The target is the TRAM domain of RimO, the ribosomal protein uS12 methylthiotransferase from Bacteroides fragilis: ASKVGQKMKVIIDRIEGEYYIGRTEFDSPEVDPEVLIRCEGDNLMIGNFYQVQVIDSDEFDLFGEII

The starting binder is a nanobody: QVQLQESGGGLVQAGGSLRLSCAVSGIEASKLIMYWYRQAPGKQRELVAIINRSGEIIYADSAKGRFTISRDNTKNTVYLQMDNLKPEDTAVYYCNADRGLRPYWGQGTQVTVSS

Computed backbone of the complex, before any changes:
């Protein structure tokens, strides 16, 4: 909720179902939150960084849109 | 099954206003991330606005300050209020939804802004 609207750099780790799954870079030693980006015709490359805007969240995950 | 039906498009003079509607059936609209896109002839489809499941909103730069997305849960409808319309806003406007399985698209509604 508080993160909606934030823009962040996300590396794509894998595809699960209808989502690309990525993570952000943080200095924190904690587990990074997963960022889910829908597979909407774009061909994102695993291992590449993308600029992502957070559009929604729930208990465990962020949902993002490529900008 | 989920269906989206846009309405409210039409011809309007520059500076005018229109309100587009996206009627959602088959699921509560608040369970979807809802998008408005537009596509002008010969151009790529572009994002206009997003309203997420909790009602938080994101606008594309081209829409900020002029367009307002909203959701009425009692009517299960998402709206796009478009003010101060310009000829470059002329496009087919689509509502689109994501539930994490596959996208749902409406048929589109034509907005034409004359100078």
């Amino acid at each position: 909720a508080s993160k909606v609207g934030q823009k962040m750099k996300v590396i794509i780790d894998r595809i699960e179902g209808e989502y690309y799954i990525g993570r952000t870079e943080f200095d924190s030693p904690e587990v990074d939150p997963e960022v889910l980006i829908r597979c909407e015709g774009d061909n994102l490359m695993i291992g590449n960084f993308y600029q992502v805007q957070v559009i929604d969240s729930d208990e465990f995950d962020l949902f993002g849109e490529i900008i | 099954q989920v269906q989206l039906q846009e309405s409210g498009g039409g011809l309007v003079q520059a500076g005018g206003s229109l309100r587009l509607s996206c009627a959602v059936s088959g699921i509560e609209a608040s369970k979807l991330i809802m998008y408005w896109y537009r596509q002008a002839p010969g151009k790529q489809r572009e994002l206009v606005a997003i309203i997420n499941r909790s009602g938080e909103i994101i606008y594309a730069d081209s829409a900020k300050g002029r367009f307002t997305i909203s959701r009425d849960n009692t009517k299960n409808t998402v709206y796009l209020q478009m003010d101060n319309l310009k000829p470059e806003d002329t496009a087919v406007y689509y509502c689109n939804a994501d539930r994490g399985l596959r996208p749902y698209w409406g048929q589109g509604t034509q907005v034409t802004v004359s100078s």

The site is mostly beta strand. The nanobody's CDR2 sits against the target's Ile55 and Asp56, while side chains from CDR1, CDR3 and the framework gather around the target's Arg38. Numbering is sequential along each chain, with no antibody scheme applied.

All structures and binding effects here are computed, and none is a laboratory measurement. Each mutant makes one swap in the best design so far, which we'll call the reference.

First, R53Y: good idea or bad idea for binding? Bad idea; predicted binding drops. The binder's Arg53, in CDR2, forms a salt bridge with the target's Asp56 and hydrogen-bonds to it through the backbone. The tyrosine mutant can't be placed reliably on the target. A neutral ring cannot replace that charge pair, which is probably part of the loss.

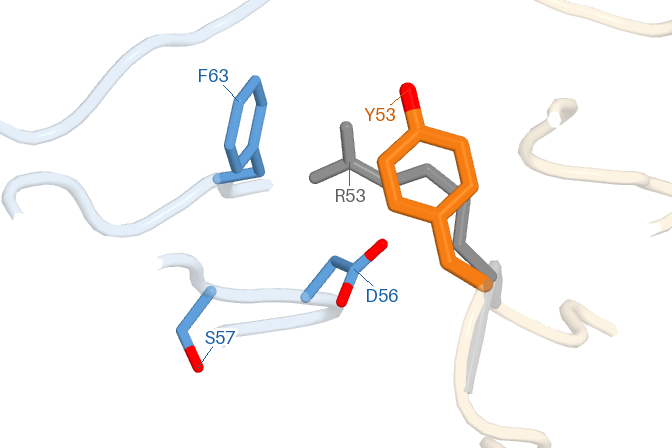
R53Y, laid onto the earlier pose, with the old side chain in gray, the new one in orange and the target's Asp56, Ser57 and Phe63 in blue. Throughout, dashed lines are the polar contacts of just the one model drawn; the text counts only contacts that most of the models share.

Does the G100S mutant outperform the reference? No, they are predicted to perform alike. The binder's Gly100, in CDR3, only grazes the target's Glu18 and Tyr19, and serine makes no lasting contact, though the binder's Leu101 now rests on Tyr19. A small side chain seems to fit here without adding anything, so the glycine stays.

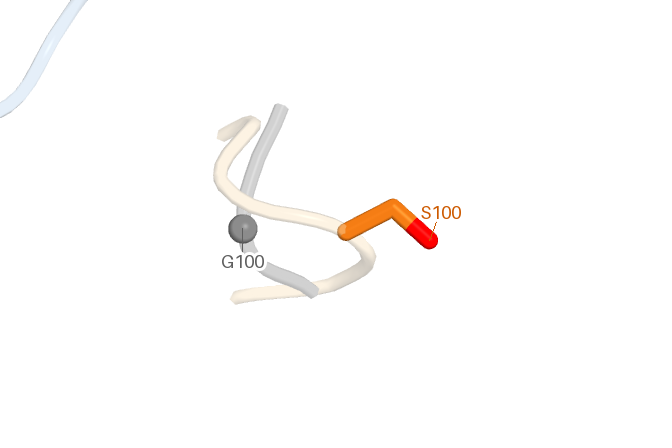
G100S, with the old binder laid onto the new pose and no target residue near enough to draw.

Would Y35R bind less well than the reference? Yes, less well, according to the prediction. The binder's Tyr35, in CDR1, lies against the target's Arg38, Ile55 and Glu65. With arginine there, no dependable pose emerges. Arginine could in principle pair with Glu65, but it gives up the ring's broad face and would bring a positive charge toward Arg38.

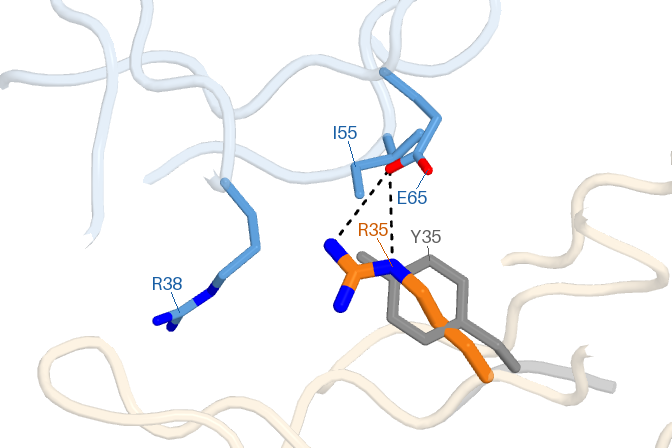
Y35R beside the target's Arg38, Ile55 and Glu65.

What's the best estimate for Y35S: does it strengthen, weaken or preserve binding? It weakens it, by this estimate. Serine keeps a hydroxyl but is too short to cover the surface the binder's Tyr35 covers, and again the pose is uncertain. With both a long charged residue and a small neutral one faring worse, the aromatic ring looks like the useful part.

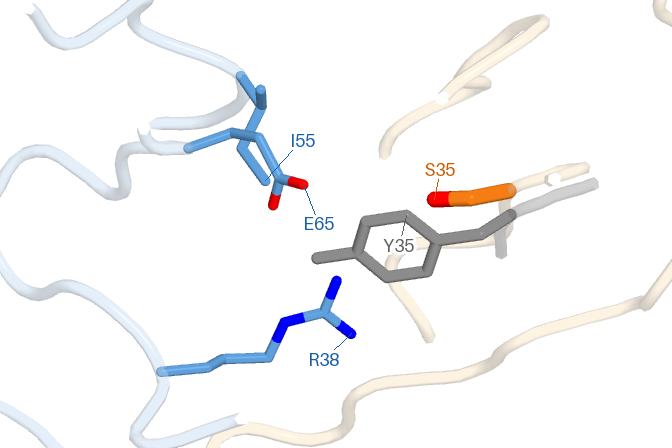
Y35S with the target's Arg38, Ile55 and Glu65.

How does I50K change binding? It erodes predicted binding. The binder's Ile50, in CDR2, meets the target's Ile55 in a hydrophobic contact, and the lysine mutant finds no convincing way to dock. A likely reason is the cost of stripping water from a charged group next to a greasy side chain.

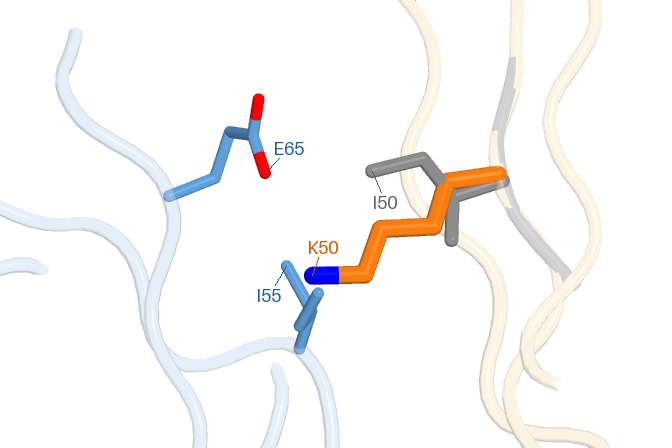
I50K, laid onto the earlier pose, near the target's Ile55 and Glu65.

Is N52Y a good idea or a bad one? A bad one; modelled binding falls. The binder's Asn52, also in CDR2, hydrogen-bonds to the backbone of the target's Ile55, and both touches and hydrogen-bonds to Asp56. Tyrosine leaves the pose unresolved. A small amide can get close to a strand's backbone, where a ring probably lacks the room.

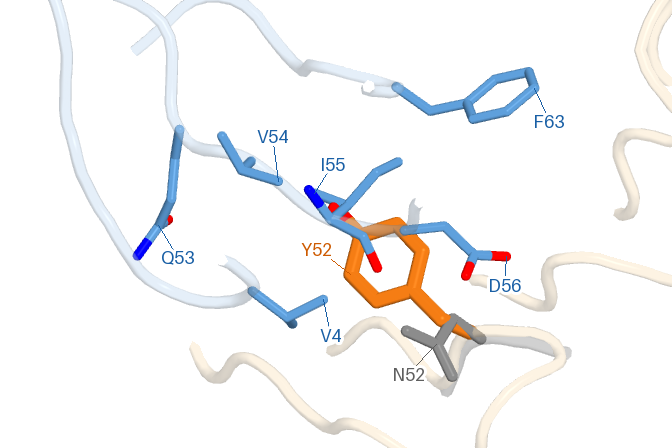
N52Y, laid onto the earlier pose, among target residues including Val54, Ile55 and Asp56.

Does N96S beat the reference? Yes, it is predicted to bind better. At this CDR3 position, asparagine and serine both hydrogen-bond to the target's Arg38, so the differences lie elsewhere. The binder's Tyr37 trades its hydrogen bond to Arg38 for contact with the target's Glu40, the binder's Leu47 reaches the target's Glu65, and the binder's Arg53 gains a salt bridge to the target's Asp58. The binder also gives up Asn52's hydrogen bond to Asp56 and Asp98's packing against Arg38.

The shorter side chain may let the surfaces settle together more comfortably while still holding Arg38. This mutant becomes the reference.

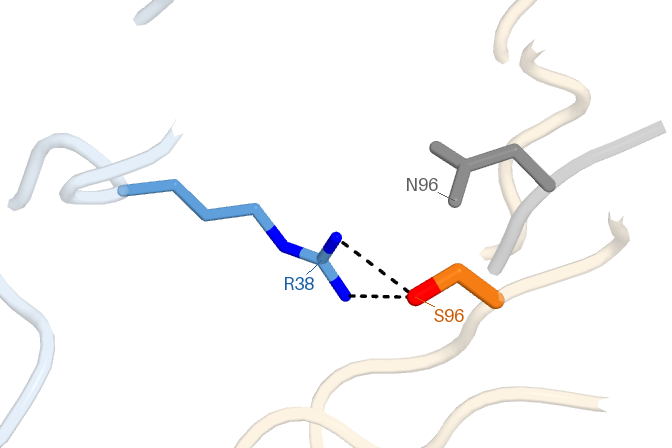
N96S next to the target's Arg38.

Would D98T bind less well than this new reference? Yes, it is expected to. The binder's Asp98, in CDR3, forms a salt bridge with the target's Arg38, and both hydrogen-bonds to and presses against the target's Tyr19. Threonine hydrogen-bonds to each but loses the charge pair and the packing, and the binder's Pro103 also leaves Tyr19. A new hydrogen bond from the binder's Tyr37 to the target's Glu65 apparently can't make up for looser coverage of Tyr19.

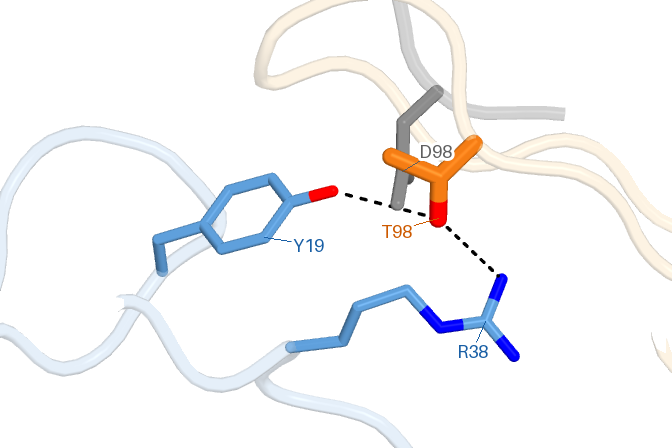
D98T with the target's Tyr19 and Arg38.

Is L101R likely to strengthen, weaken or preserve binding? Strengthen it, by this estimate. The binder's Leu101, in CDR3, rests on the target's Tyr19 and Leu36. Arginine keeps the Leu36 contact and reaches on to form salt bridges with the target's Glu16, Glu34 and Asp61, while the binder's Trp105 gains a hydrogen bond to the target's Glu18. A greasy stem with a positive tip suits a hydrophobic spot bordered by acids, and seems to outweigh the repulsion from the target's nearby Arg14. The swap joins N96S in the reference.

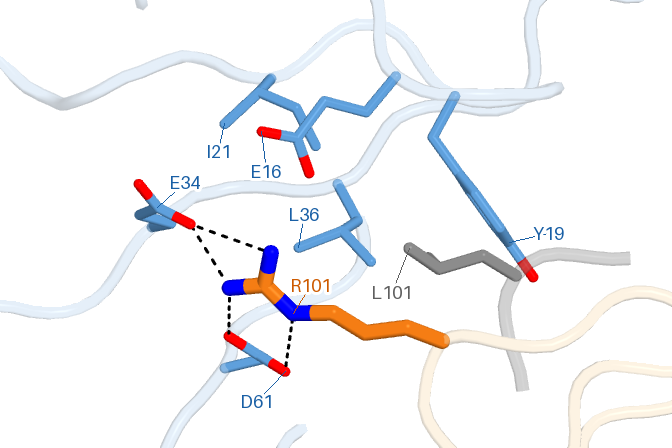
L101R among target residues including Glu16, Glu34, Leu36 and Asp61.

What does R101F do to binding? It erodes it badly in the prediction. Phenylalanine lies on the target's Tyr19 and Leu36, much as leucine did, and the salt bridges vanish. So do hydrogen bonds from the binder's Trp105 to the target's Glu18 and from the binder's Arg53 to the backbone of the target's Ser57. Hydrophobic bulk appears to be a poor substitute for charge beside this acidic patch.

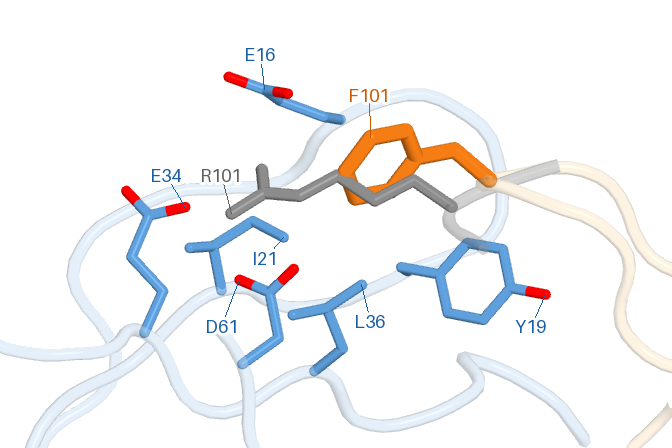
R101F with the target's Glu16, Tyr19, Glu34, Leu36 and Asp61.

And D98M, good idea or bad? Neither, really. Predicted binding holds steady. Methionine gives up the aspartate's salt bridge to the target's Arg38 and hydrogen bond to Tyr19, but lies against both residues and keeps the contact Asp98 now has with the target's Phe63. The binder's Arg101 picks up Tyr19, while other contacts slip, including the binder's Ala97 backbone bond to Arg38.

So the negative charge looks dispensable. What aspartate and methionine share, and threonine lacked, is packing on Tyr19. The reference keeps Asp98.

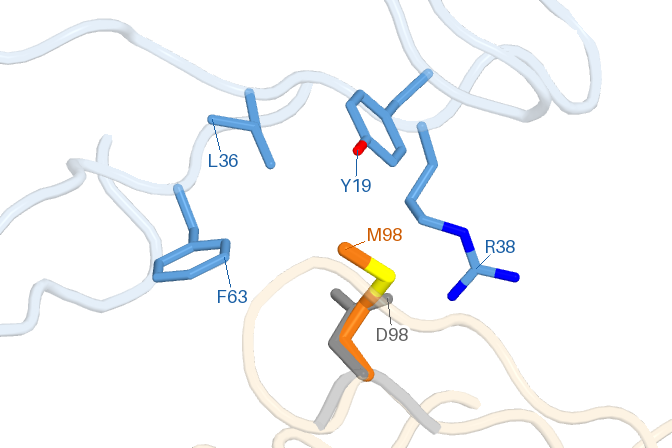
D98M beside the target's Tyr19, Leu36, Arg38 and Phe63.

Does A97Q outperform the reference? No, it is predicted to underperform by a wide margin. The binder's Ala97, in CDR3, hydrogen-bonds to the target's Arg38 through its backbone. Glutamine keeps that bond and adds nothing. Elsewhere, the binder's Tyr35 comes off the target's Ile55, and its Arg53 and Trp105 let go of the target's Asp58 and Glu18. The larger side chain may disturb how the loop sits.

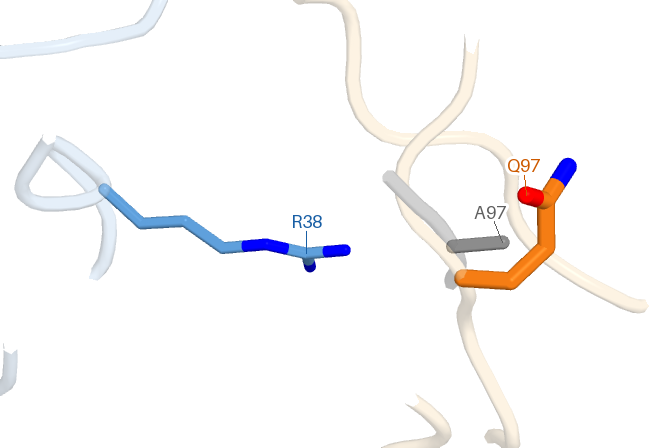
A97Q near the target's Arg38.

Would P103S bind less well than the reference? No, about as well, as modelled. The binder's Pro103, in CDR3, leans on the target's Glu18 and Tyr19, whereas serine hydrogen-bonds to Glu18 through both side chain and backbone. The binder gains a backbone bond from Arg102 to Tyr19 and contact between Tyr37 and the target's Arg38, but loses Trp105's bond to Glu18 and Tyr35's contact with the target's Ile55. It looks like an even trade, and proline stays.

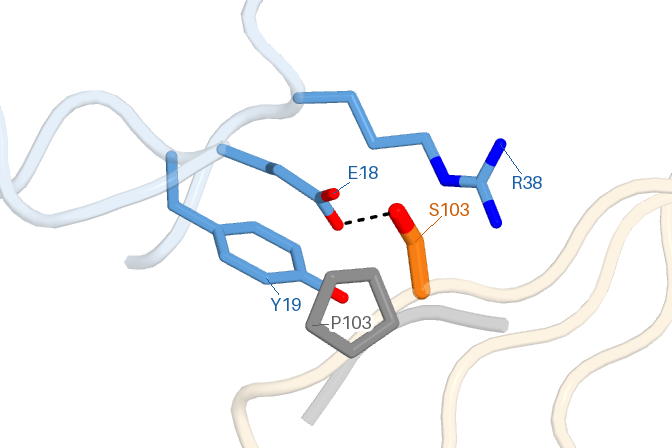
P103S with the target's Glu18, Tyr19 and Arg38.

What's the estimate for N52F: stronger, weaker or unchanged? Much weaker, by this estimate. In the reference, the binder's Asn52 still hydrogen-bonds to the backbone of the target's Ile55 and touches Asp56. Phenylalanine's side chain can't make that bond, and no trustworthy pose is found. As with tyrosine, a ring seems a poor fit so close to the strand.

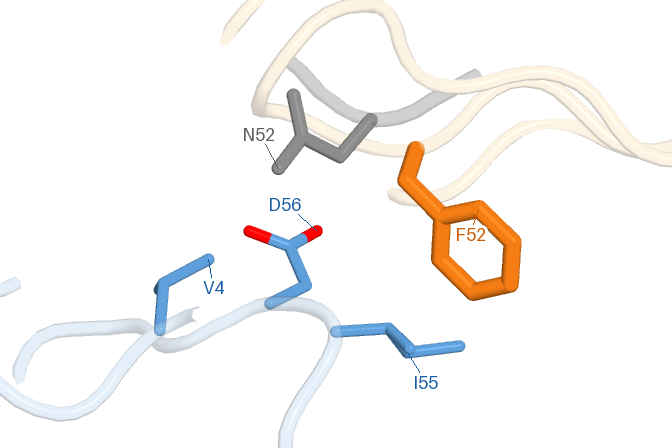
N52F beside the target's Val4, Ile55 and Asp56.

How does G100L affect binding? It lowers it in the prediction. The binder's Gly100 now just brushes the target's Tyr19 and Phe63, yet leucine makes no consistent contact with the target, and the binder's Trp105 loses its hydrogen bond to the target's Glu18. Since serine was tolerated earlier, the trouble may be leucine's bulk or its effect on loop shape.

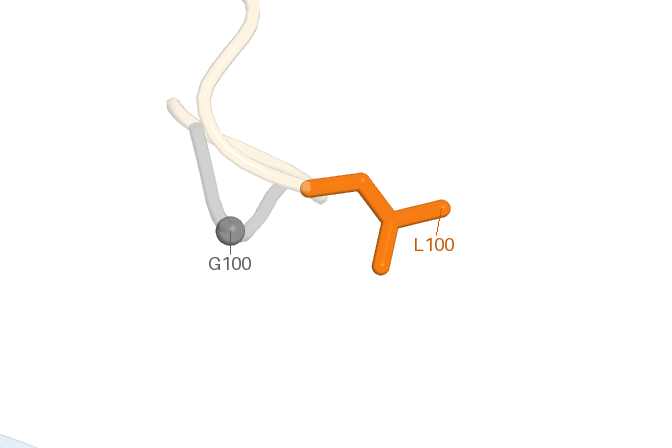
G100L, with no target residue close enough to be drawn.

Is A97W a good idea or a bad one? A very bad one; computed binding drops sharply. The backbone hydrogen bond to the target's Arg38 survives, and the binder's Pro103 gains contact with Arg38 too. But as with glutamine, the binder's Tyr35 leaves the target's Ile55 and its Arg53 leaves the target's Asp58. Those losses also accompany the neutral D98M, so they hardly explain the size of the drop. Position 97 seems to need a small side chain.

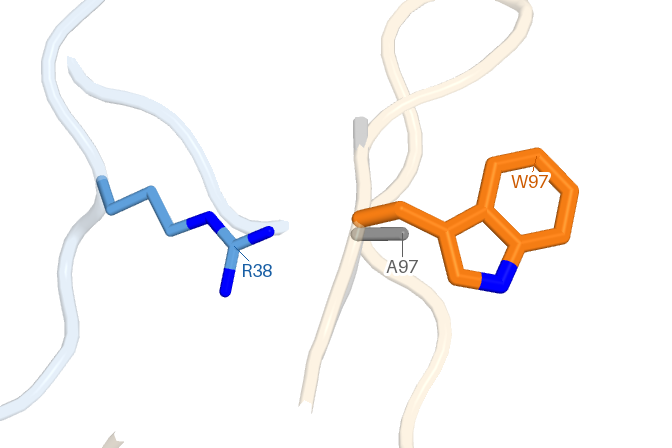
A97W near the target's Arg38.

Does S96G do better than the reference? No, it is predicted to do far worse. The binder's Ser96 hydrogen-bonds to the target's Arg38, which glycine only skims. The binder's Tyr37 regains its hydrogen bond to Arg38 and Asp98 packs against that arginine again, but this doesn't rescue the mutant. The benefit of serine therefore seems to need its hydroxyl as well as its small size, and glycine may also loosen the base of the loop.

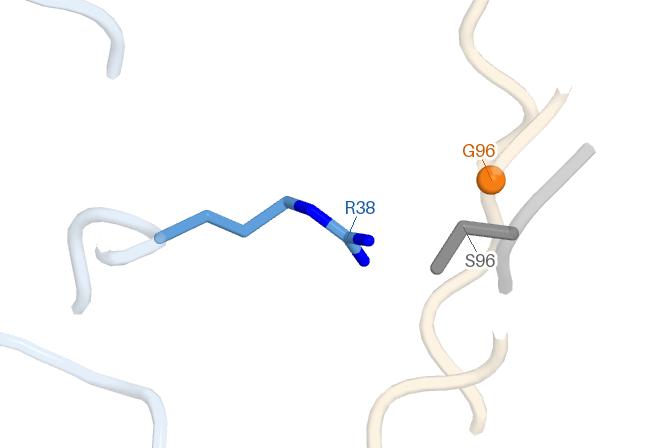
S96G next to the target's Arg38.

Would E56Y bind less well than the reference? No, it is predicted to bind better. The binder's Glu56, in CDR2, touches the target's Val4 and hydrogen-bonds to its Ser2. Tyrosine drops the Ser2 bond, spreads across the target's Val4 and Gly5, and hydrogen-bonds to the target's Gln53. The binder's Asn52 also closes up against the target's Ile55, although the binder's Tyr35 leaves Ile55 and its Arg53 loses the target's Asp58.

A flat ring with a polar tip plausibly suits this surface, and the swap removes a negative charge that sat near the target's Asp56 in the starting design. It is carried forward.

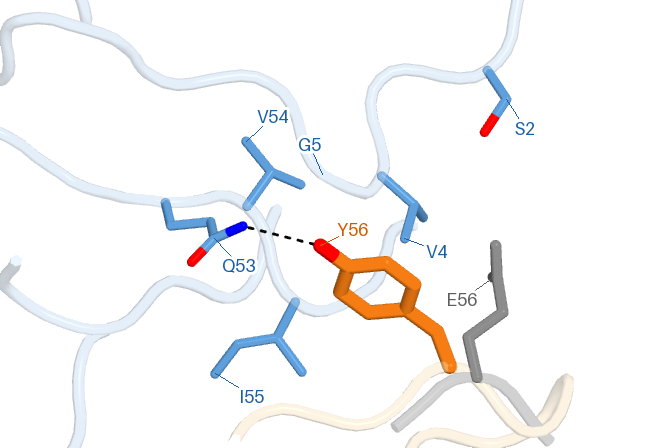
E56Y among target residues including Ser2, Val4, Gly5 and Gln53.

The best design overall is E56Y+N96S+L101R. It is predicted to bind far better than the starting nanobody, and its interface is modelled with confidence.

Its sequence is: QVQLQESGGGLVQAGGSLRLSCAVSGIEASKLIMYWYRQAPGKQRELVAIINRSGYIIYADSAKGRFTISRDNTKNTVYLQMDNLKPEDTAVYYCSADRGRRPYWGQGTQVTVSS

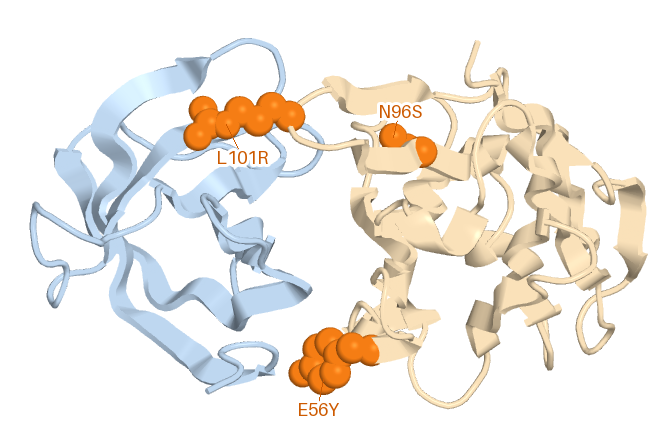
The final complex, with the target in pale blue, the binder in pale orange and the side chains that differ from the start as orange spheres.

So what does this target want from a binder? Along its strand at Ile55 and Asp56, the predictions favor a hydrophobic side chain at binder position 50, a compact amide at 52 to bond with the backbone, and arginine at 53 to pair with the acid. Tyrosine at binder position 56 extends the contact over the target's Val4, Gly5 and Gln53.

Around the target's Arg38, they favor a binder with an aromatic ring at 35, a small hydrogen-bonding serine at 96 and alanine at 97. Binder position 98 does best with a side chain that packs on the target's Tyr19, charged or not. At 101, arginine is favored for lying along the target's Leu36 and reaching Glu16, Glu34 and Asp61. Serine is tolerated at binder positions 100 and 103, with no predicted gain.

On the binder, the predictions argue against rings at 52, 53 and 101, lysine at 50, arginine or serine at 35, glycine at 96, threonine at 98, and added bulk at 97 or 100.